Designing a minibinder against a Listeria DUF2577 protein

How can a small protein grip a surface that mixes oily side chains with acidic groups and exposed backbone? This site on the DUF2577 domain-containing protein from Listeria presents all three across its loops and strands, so a binder must cover nonpolar patches while making up for the water it strips from polar atoms.

Target sequence: MRYEDINPAFDPLFENITTEQLHVIGVYAPETKVYISLNDGRRSSVTTDIGGLFEYDFETLNVGDVIKFSVKNGTTYDVFLEEKIRE

Starting minibinder, 79 residues: QSLDELKKEAAKFAIDIVKELGYNLGFILTADFTDKNGNKYEMKHKPSMDKDGEPVIKILLKDSNGKFIAFRVPLSLLQ

Co-folded model of the target and the binder:
């Protein structure tokens, strides 16, 4: 069950990200570069496959951390998911 | 079996479930899926939207080796 305050329309995730669930698996648009930031730090990126699959591993997460997923639109980054680590 | 045939079988299975239970945006359903060759998968599917706002069913298969296969099914296939 995803957290109730997450907009389900564009949510790529099938599981909540927690301090004990550091392996992120999601489905987004195919062959799309997804940018991931922790606490507005440097963006990492992963590219979804032909089916829209992406995977990403965090080393460590703490309660209160904020993860943002975005796509690049010209010179801007459009955040489509913001997840606060709650557990 | 080809990847396209697997995706068609999995899509039909997920469509049948969504037709029974309704299109519930944000609900994640887990089911066991077996293809026509007897291969077993853990299937997760959720009603969602693609990045253009088109309604889809997102499907995530995990095979017996733990490998993931993902794809999306347009809502128009629920007709």
């Amino acid at each position: 069950m995803r957290y109730e305050d997450i907009n389900p329309a564009f949510d790529p995730l099938f599981e909540n990200i927690t301090t004990e669930q550091l392996h992120v698996i999601g489905v987004y648009a195919p062959e799309t570069k997804v940018y991931i930031s922790l606490n507005d730090g440097r963006r990492s990126s992963v590219t979804t496959d032909i089916g829209g699959l992406f995977e990403y591993d965090f080393e460590t997460l703490n309660v209160g951390d904020v993860i943002k997923f975005s796509v690049k639109n010209g010179t801007t980054y459009d955040v489509f998911l913001e997840e606060k680590i709650r557990e | 079996q080809s990847l396209d045939e697997l995706k068609k079988e999995a899509a039909k299975f997920a469509i049948d479930i969504v037709k029974e239970l309704g299109y519930n945006l944000g609900f994640i359903l887990t089911a066991d899926f077996t293809d026509k060759n007897g291969n077993k998968y853990e299937m997760k599917h959720k009603p969602s939207m693609d990045k253009d706002g088109e309604p889809v069913i997102k499907i995530l298969l995990k095979d017996s080796n733990g490998k993931f296969i993902a794809f999306r099914v347009p809502l128009s296939l629920l007709q």

All structures and binding changes here are computational predictions, not laboratory observations. Each mutant is built on and compared with the current lead, initially the starting design.

1. What does reversing a charge with K58E do? It is predicted to diminish binding greatly. Lys58, on the binder's third strand, rests against target Val27 and hydrogen-bonds to its backbone. Glutamate cannot donate that bond, which may be why the mutant has no reliable bound structure.

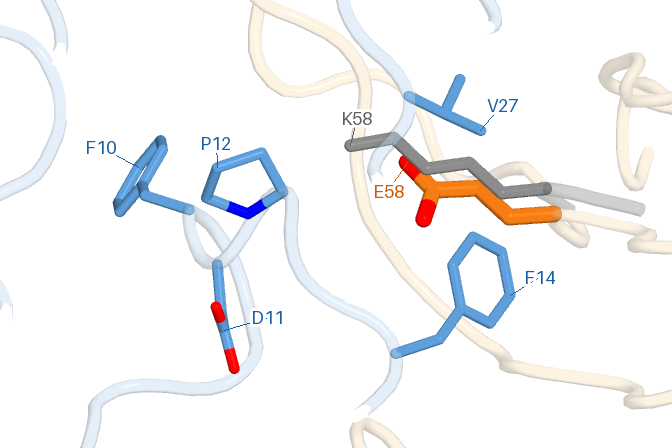
K58E near target Asp11, Phe14 and Val27, with the old side chain gray, the new one orange and target residues blue. These views use one predicted model apiece and draw its polar contacts as dashes; some don't hold up in repeat predictions, and the text doesn't count them.

2. How does the same reversal fare on the second strand, as K44E? Predicted binding is sharply reduced. Binder Lys44 lies against target Phe14 and forms a salt bridge with Glu15. The mutant cannot be placed with confidence, plausibly because two acids would now face each other.

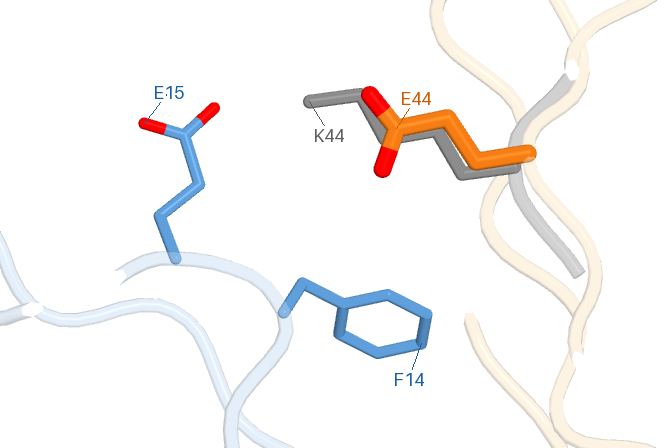
K44E beside target Phe14 and Glu15.

3. What happens when M49L and L60F are combined? The pair underperforms badly in silico. Binder Met49 pairs its backbone with target Ala9 and touches Ala9 and Phe10, while binder Leu60 meets target Phe14 and Ile25. No dependable complex emerges, and this mutant alone cannot separate the two replacements.

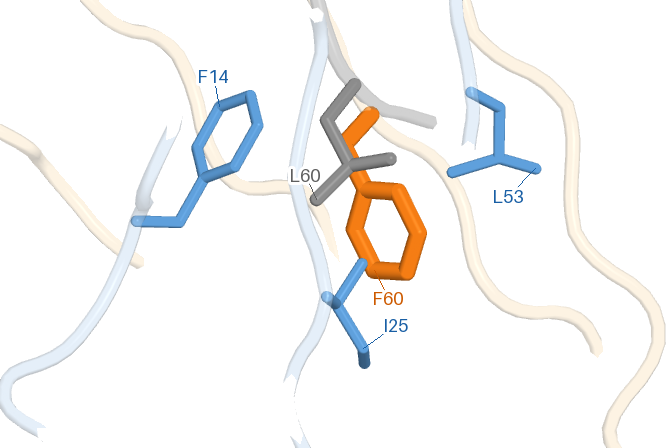
L60F among target Phe14, Ile25 and Leu53.

4. What comes of putting a ring in a binder loop with L25F? Predicted binding is essentially unchanged. Leucine touches target Pro8, and phenylalanine reaches Ala9 as well. The extra contact seems worth little, and leucine stays.

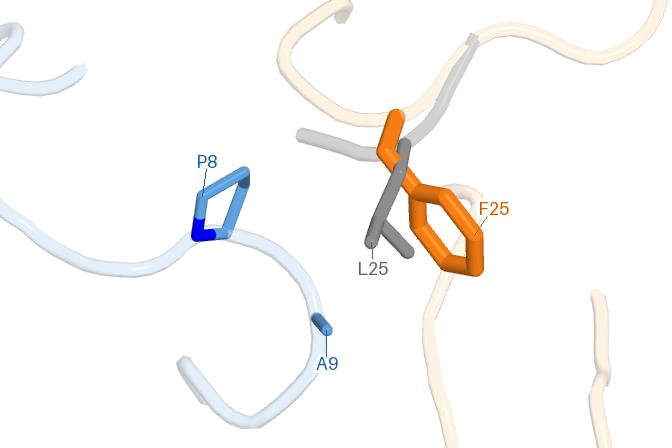
L25F next to target Pro8 and Ala9.

5. How does removing a charge with K46M play out? The mutant is predicted to bind far worse. Lys46, on the binder's second strand, forms a salt bridge with target Asp11, hydrogen-bonds to the backbones of Asp11 and Leu13, and leans on Phe14. Methionine lacks the amino group for those polar bonds, a likely reason that no convincing complex is found.

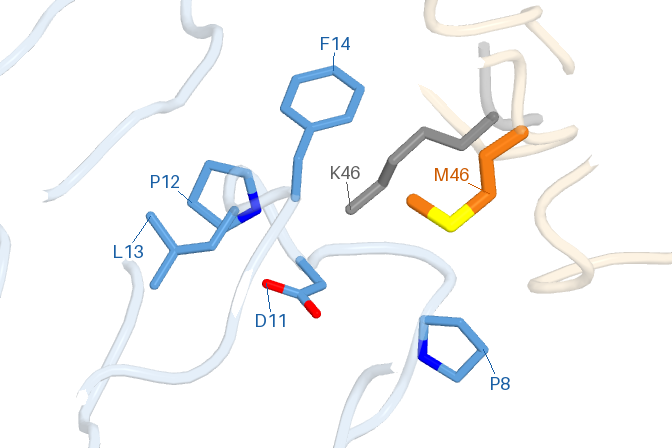
K46M near target Asp11, Leu13 and Phe14.

6. What about S48D, farther along that strand? Predicted binding is greatly reduced. Binder Ser48 hydrogen-bonds to the backbone of target Ala9, whereas the mutant's placement is uncertain. Aspartate probably sits poorly near backbone oxygens and the acidic target Asp11.

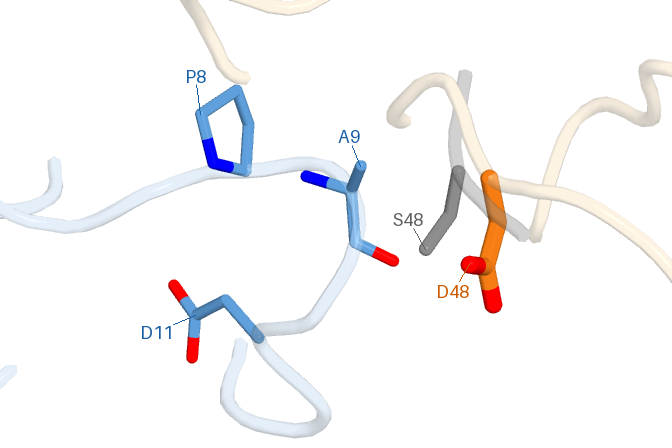
S48D beside target Pro8, Ala9 and Asp11.

7. What does adding a hydroxyl with F68Y do? It is predicted to boost binding, and this mutant becomes the current lead. Either ring, on the binder's fourth strand, covers target Ile25 and Leu53. Binder Arg72 gains a hydrogen bond to the backbone of target Tyr28, but the binder loses its Lys44 salt bridge, its Ser48 hydrogen bond and the contact of Met49 with target Phe10. These shifts do not readily explain the gain.

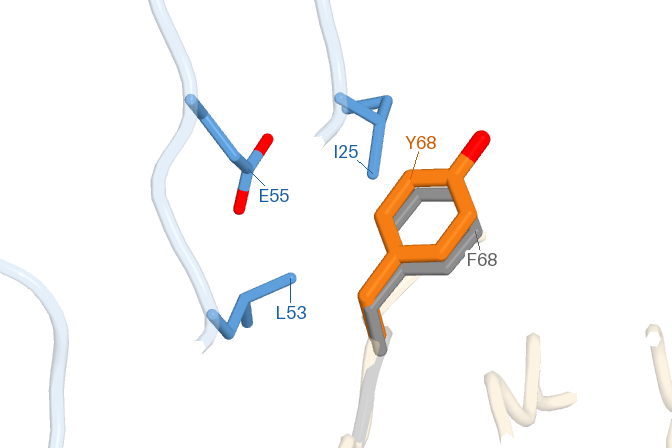
F68Y near target Ile25, Leu53 and Glu55.

8. How does the loop replacement F27M compare? It performs about the same in silico and is not kept. Binder Phe27 only grazes target Met1, and methionine makes no lasting contact, so little appears to be at stake.

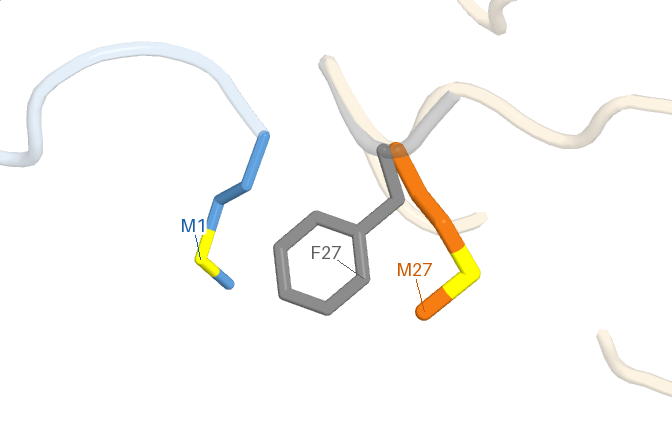
F27M near target Met1.

9. What follows from P47V in the second strand? Predicted binding is greatly improved, and Val47 joins Tyr68 in the current lead. Neither proline nor valine holds a contact with the target. However, binder Lys44 regains its salt bridge, binder Met49 again meets target Phe10, and binder Asp50 reaches target Tyr28, although some other contacts lapse. Valine suits a strand better than proline, so it may help position its neighbors.

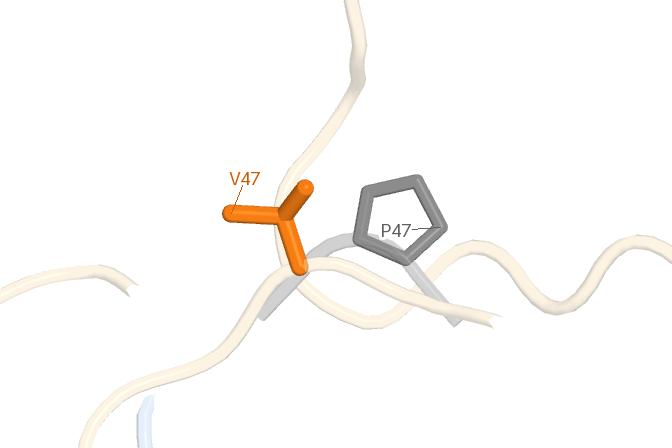
P47V, with no target residue close enough to be drawn.

10. How does K58E behave in this new background? It is predicted to bind worse than the current lead. Glutamate still touches target Val27 but loses lysine's hydrogen bond to that backbone, and binder Asp50 leaves target Tyr28 and Ala29. This again suggests that the position needs a hydrogen-bond donor.

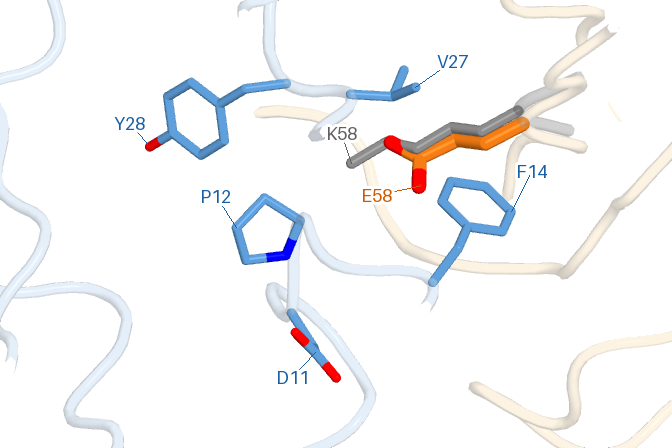
K58E near target Asp11, Val27 and Tyr28.

11. What does a longer acid do in S48E? It is predicted to diminish binding severely. In the current lead, binder Ser48 merely brushes target Pro8, Ala9 and Asp11, and glutamate also makes little contact. Yet neighboring binder Met49 loses its backbone bond to target Ala9 and its contact with Phe10, suggesting that the acid displaces this target loop.

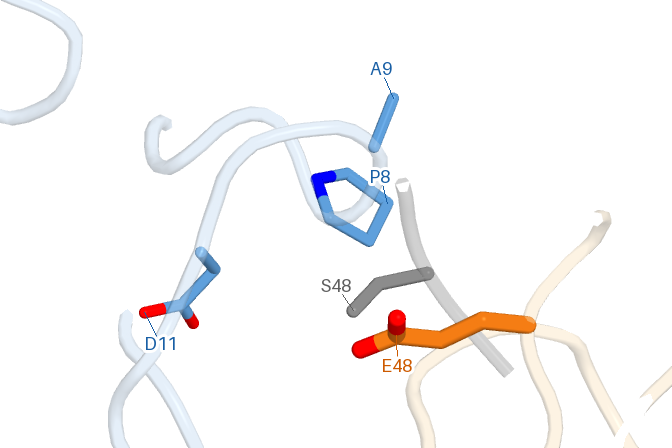
S48E beside target Pro8, Ala9 and Asp11.

12. How do L25R and R72Y fare together? They underperform by a wide margin in silico. Binder Leu25 touches target Ala9, whereas arginine only skims Pro8. Binder Arg72 contacts target Val27 and Pro30, whereas tyrosine keeps just Pro30. Lost packing may outweigh new hydrogen bonds from binder Ser48, but neither replacement can be singled out.

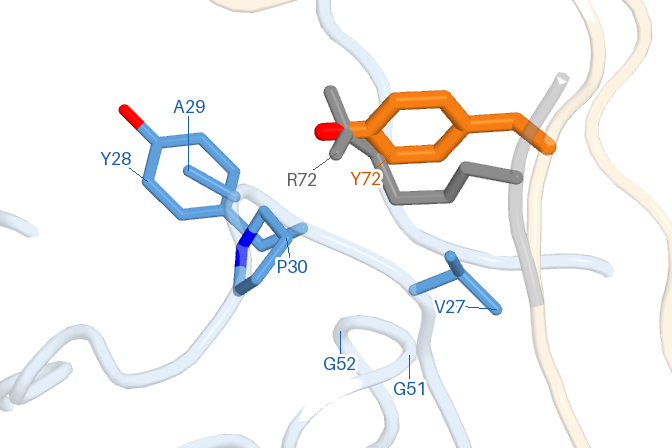
R72Y near target Val27, Tyr28 and Pro30.

13. What is the effect of K46P? Predicted binding is drastically reduced, with no trustworthy bound arrangement. Proline cannot reproduce lysine's bonds to target Asp11 and Leu13, and it may also distort the binder's strand.

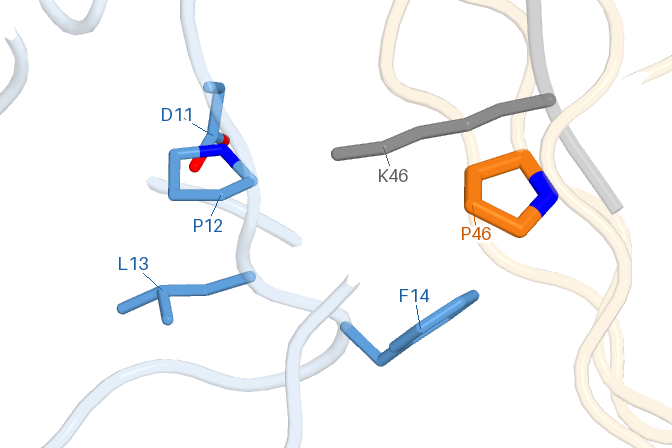
K46P near target Asp11, Leu13 and Phe14.

14. What does M49L do alone? Predicted binding is about unchanged, and methionine stays. Leucine preserves the backbone bond to target Ala9 and the packing against Ala9 and Phe10. That points to the bulkier L60F as the problem in the third mutant, though the background differs.

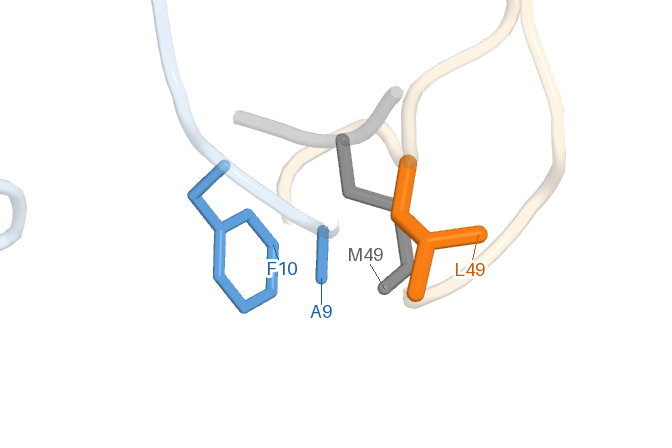
M49L against target Ala9 and Phe10.

15. What if K46M and S48F make the second strand more hydrophobic? The mutant is predicted to bind much worse and cannot be docked reliably. It gives up the amino group that bonds to target Asp11 and Leu13, and puts a ring where serine only lightly meets the target. K46M was damaging alone, so the role of S48F is unclear.

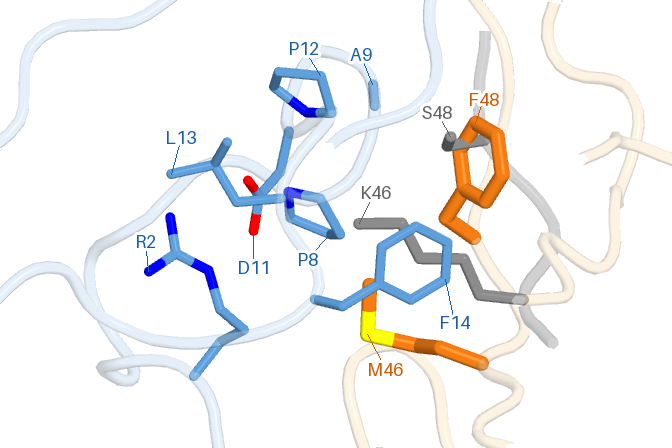
K46M and S48F along target Pro8, Ala9, Asp11 and Phe14.

16. How does a small polar residue fare in the loop replacement I28S? It strongly underperforms in silico. Binder Ile28 nestles against target Arg2 and Phe14, while serine scarcely reaches Met1. Binder Lys46 also ends up near the like-charged target Arg2. Both the lost cover and this repulsion could contribute.

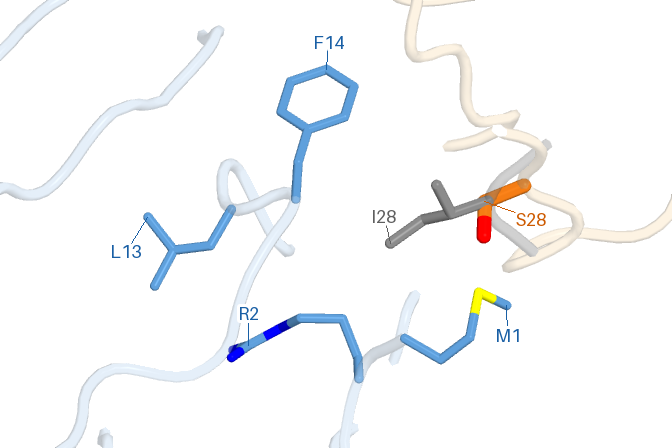
I28S near target Met1, Arg2 and Phe14.

17. What does a branched, nonpolar side chain do in K58I? It is predicted to diminish binding greatly. Isoleucine keeps the contact with target Val27 and adds Phe14, but lysine's hydrogen bond to the Val27 backbone disappears, as does some packing by binder Asp50 and Arg72. Added hydrophobic contact apparently cannot compensate.

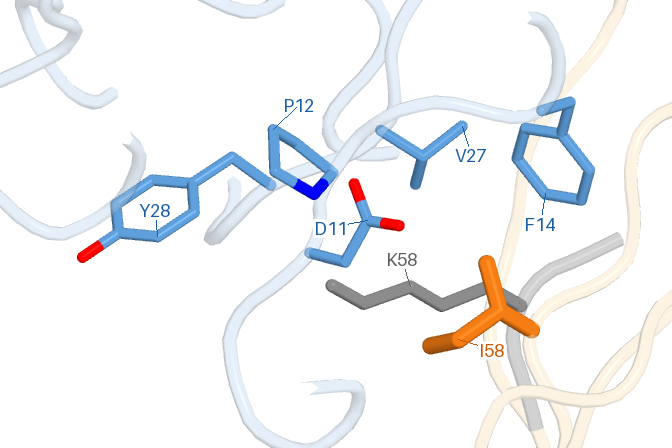
K58I beside target Phe14 and Val27.

18. What results from pairing F71Q with R72M on the fourth strand? This mutant outperforms the current lead in silico and takes its place. Binder Phe71 hardly meets target Gly51, whereas Gln71 forms a backbone-to-backbone hydrogen bond with it. Binder Met72 keeps arginine's contact with target Val27 but not Pro30. Elsewhere, binder Ser48 bonds to the backbones of target Pro8 and Ala9, while binder Asp50 loses its packing. The added hydrogen bonds may explain the gain, which belongs to the pair.

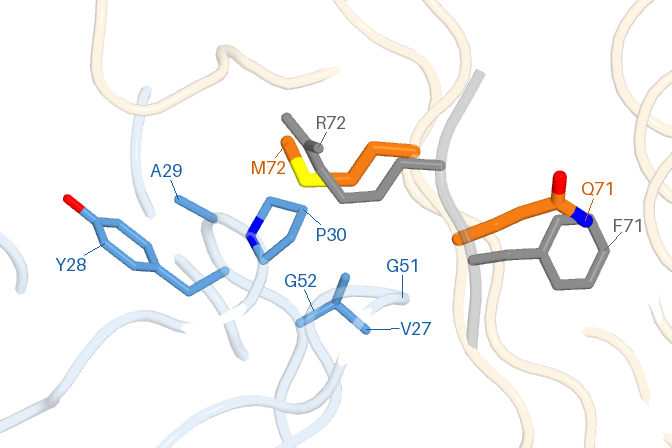
F71Q and R72M near target Val27, Pro30 and Gly51.

19. How do K46I and S48L perform together? Predicted binding is heavily reduced, and no credible complex results. Neither side chain can supply the hydrogen bonds that binder Lys46 makes to target Asp11 and Leu13, or that binder Ser48 makes to target Pro8 and Ala9. Losing lysine may be enough to account for this.

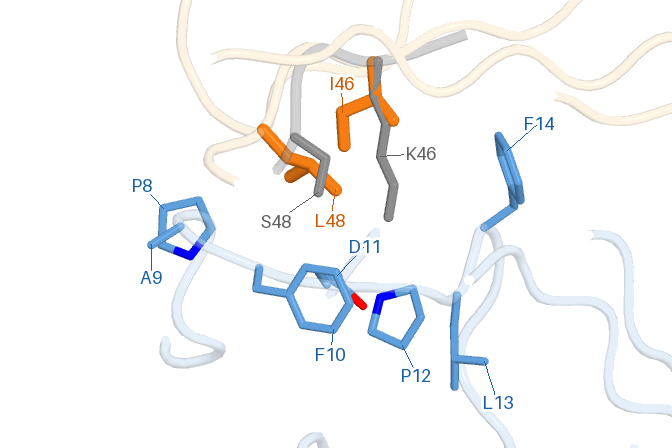
K46I and S48L along target Pro8, Ala9, Asp11 and Leu13.

The best design overall carries P47V, F68Y, F71Q and R72M, and is predicted to bind far better than the start.

Final sequence: QSLDELKKEAAKFAIDIVKELGYNLGFILTADFTDKNGNKYEMKHKVSMDKDGEPVIKILLKDSNGKYIAQMVPLSLLQ

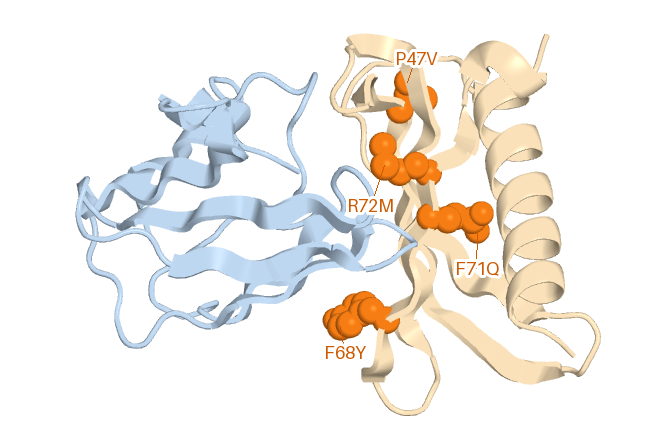
The whole final complex, with the target pale blue, the binder pale orange and side chains that differ from the start as orange spheres.

What, then, does this target want from a binder? The predictions favor lysine at binder positions 44, 46 and 58, to meet target Glu15, Asp11 and exposed backbone oxygens. They favor a small, neutral serine at 48 and a strand-friendly valine at 47, with either methionine or leucine at 49 beside target Ala9 and Phe10.

Around these polar contacts, the favored design supplies nonpolar cover: binder Ile28 and Leu60 on target Phe14, binder Tyr68 on target Ile25 and Leu53, and binder Ala70 and Met72 on target Val27. Binder Gln71, favored together with Met72, adds backbone pairing with target Gly51. The predictions argue against acids at binder positions 44, 48 or 58, nonpolar residues at 46 or 58, proline at 46 or 47, serine at 28 and, less certainly, phenylalanine at 60.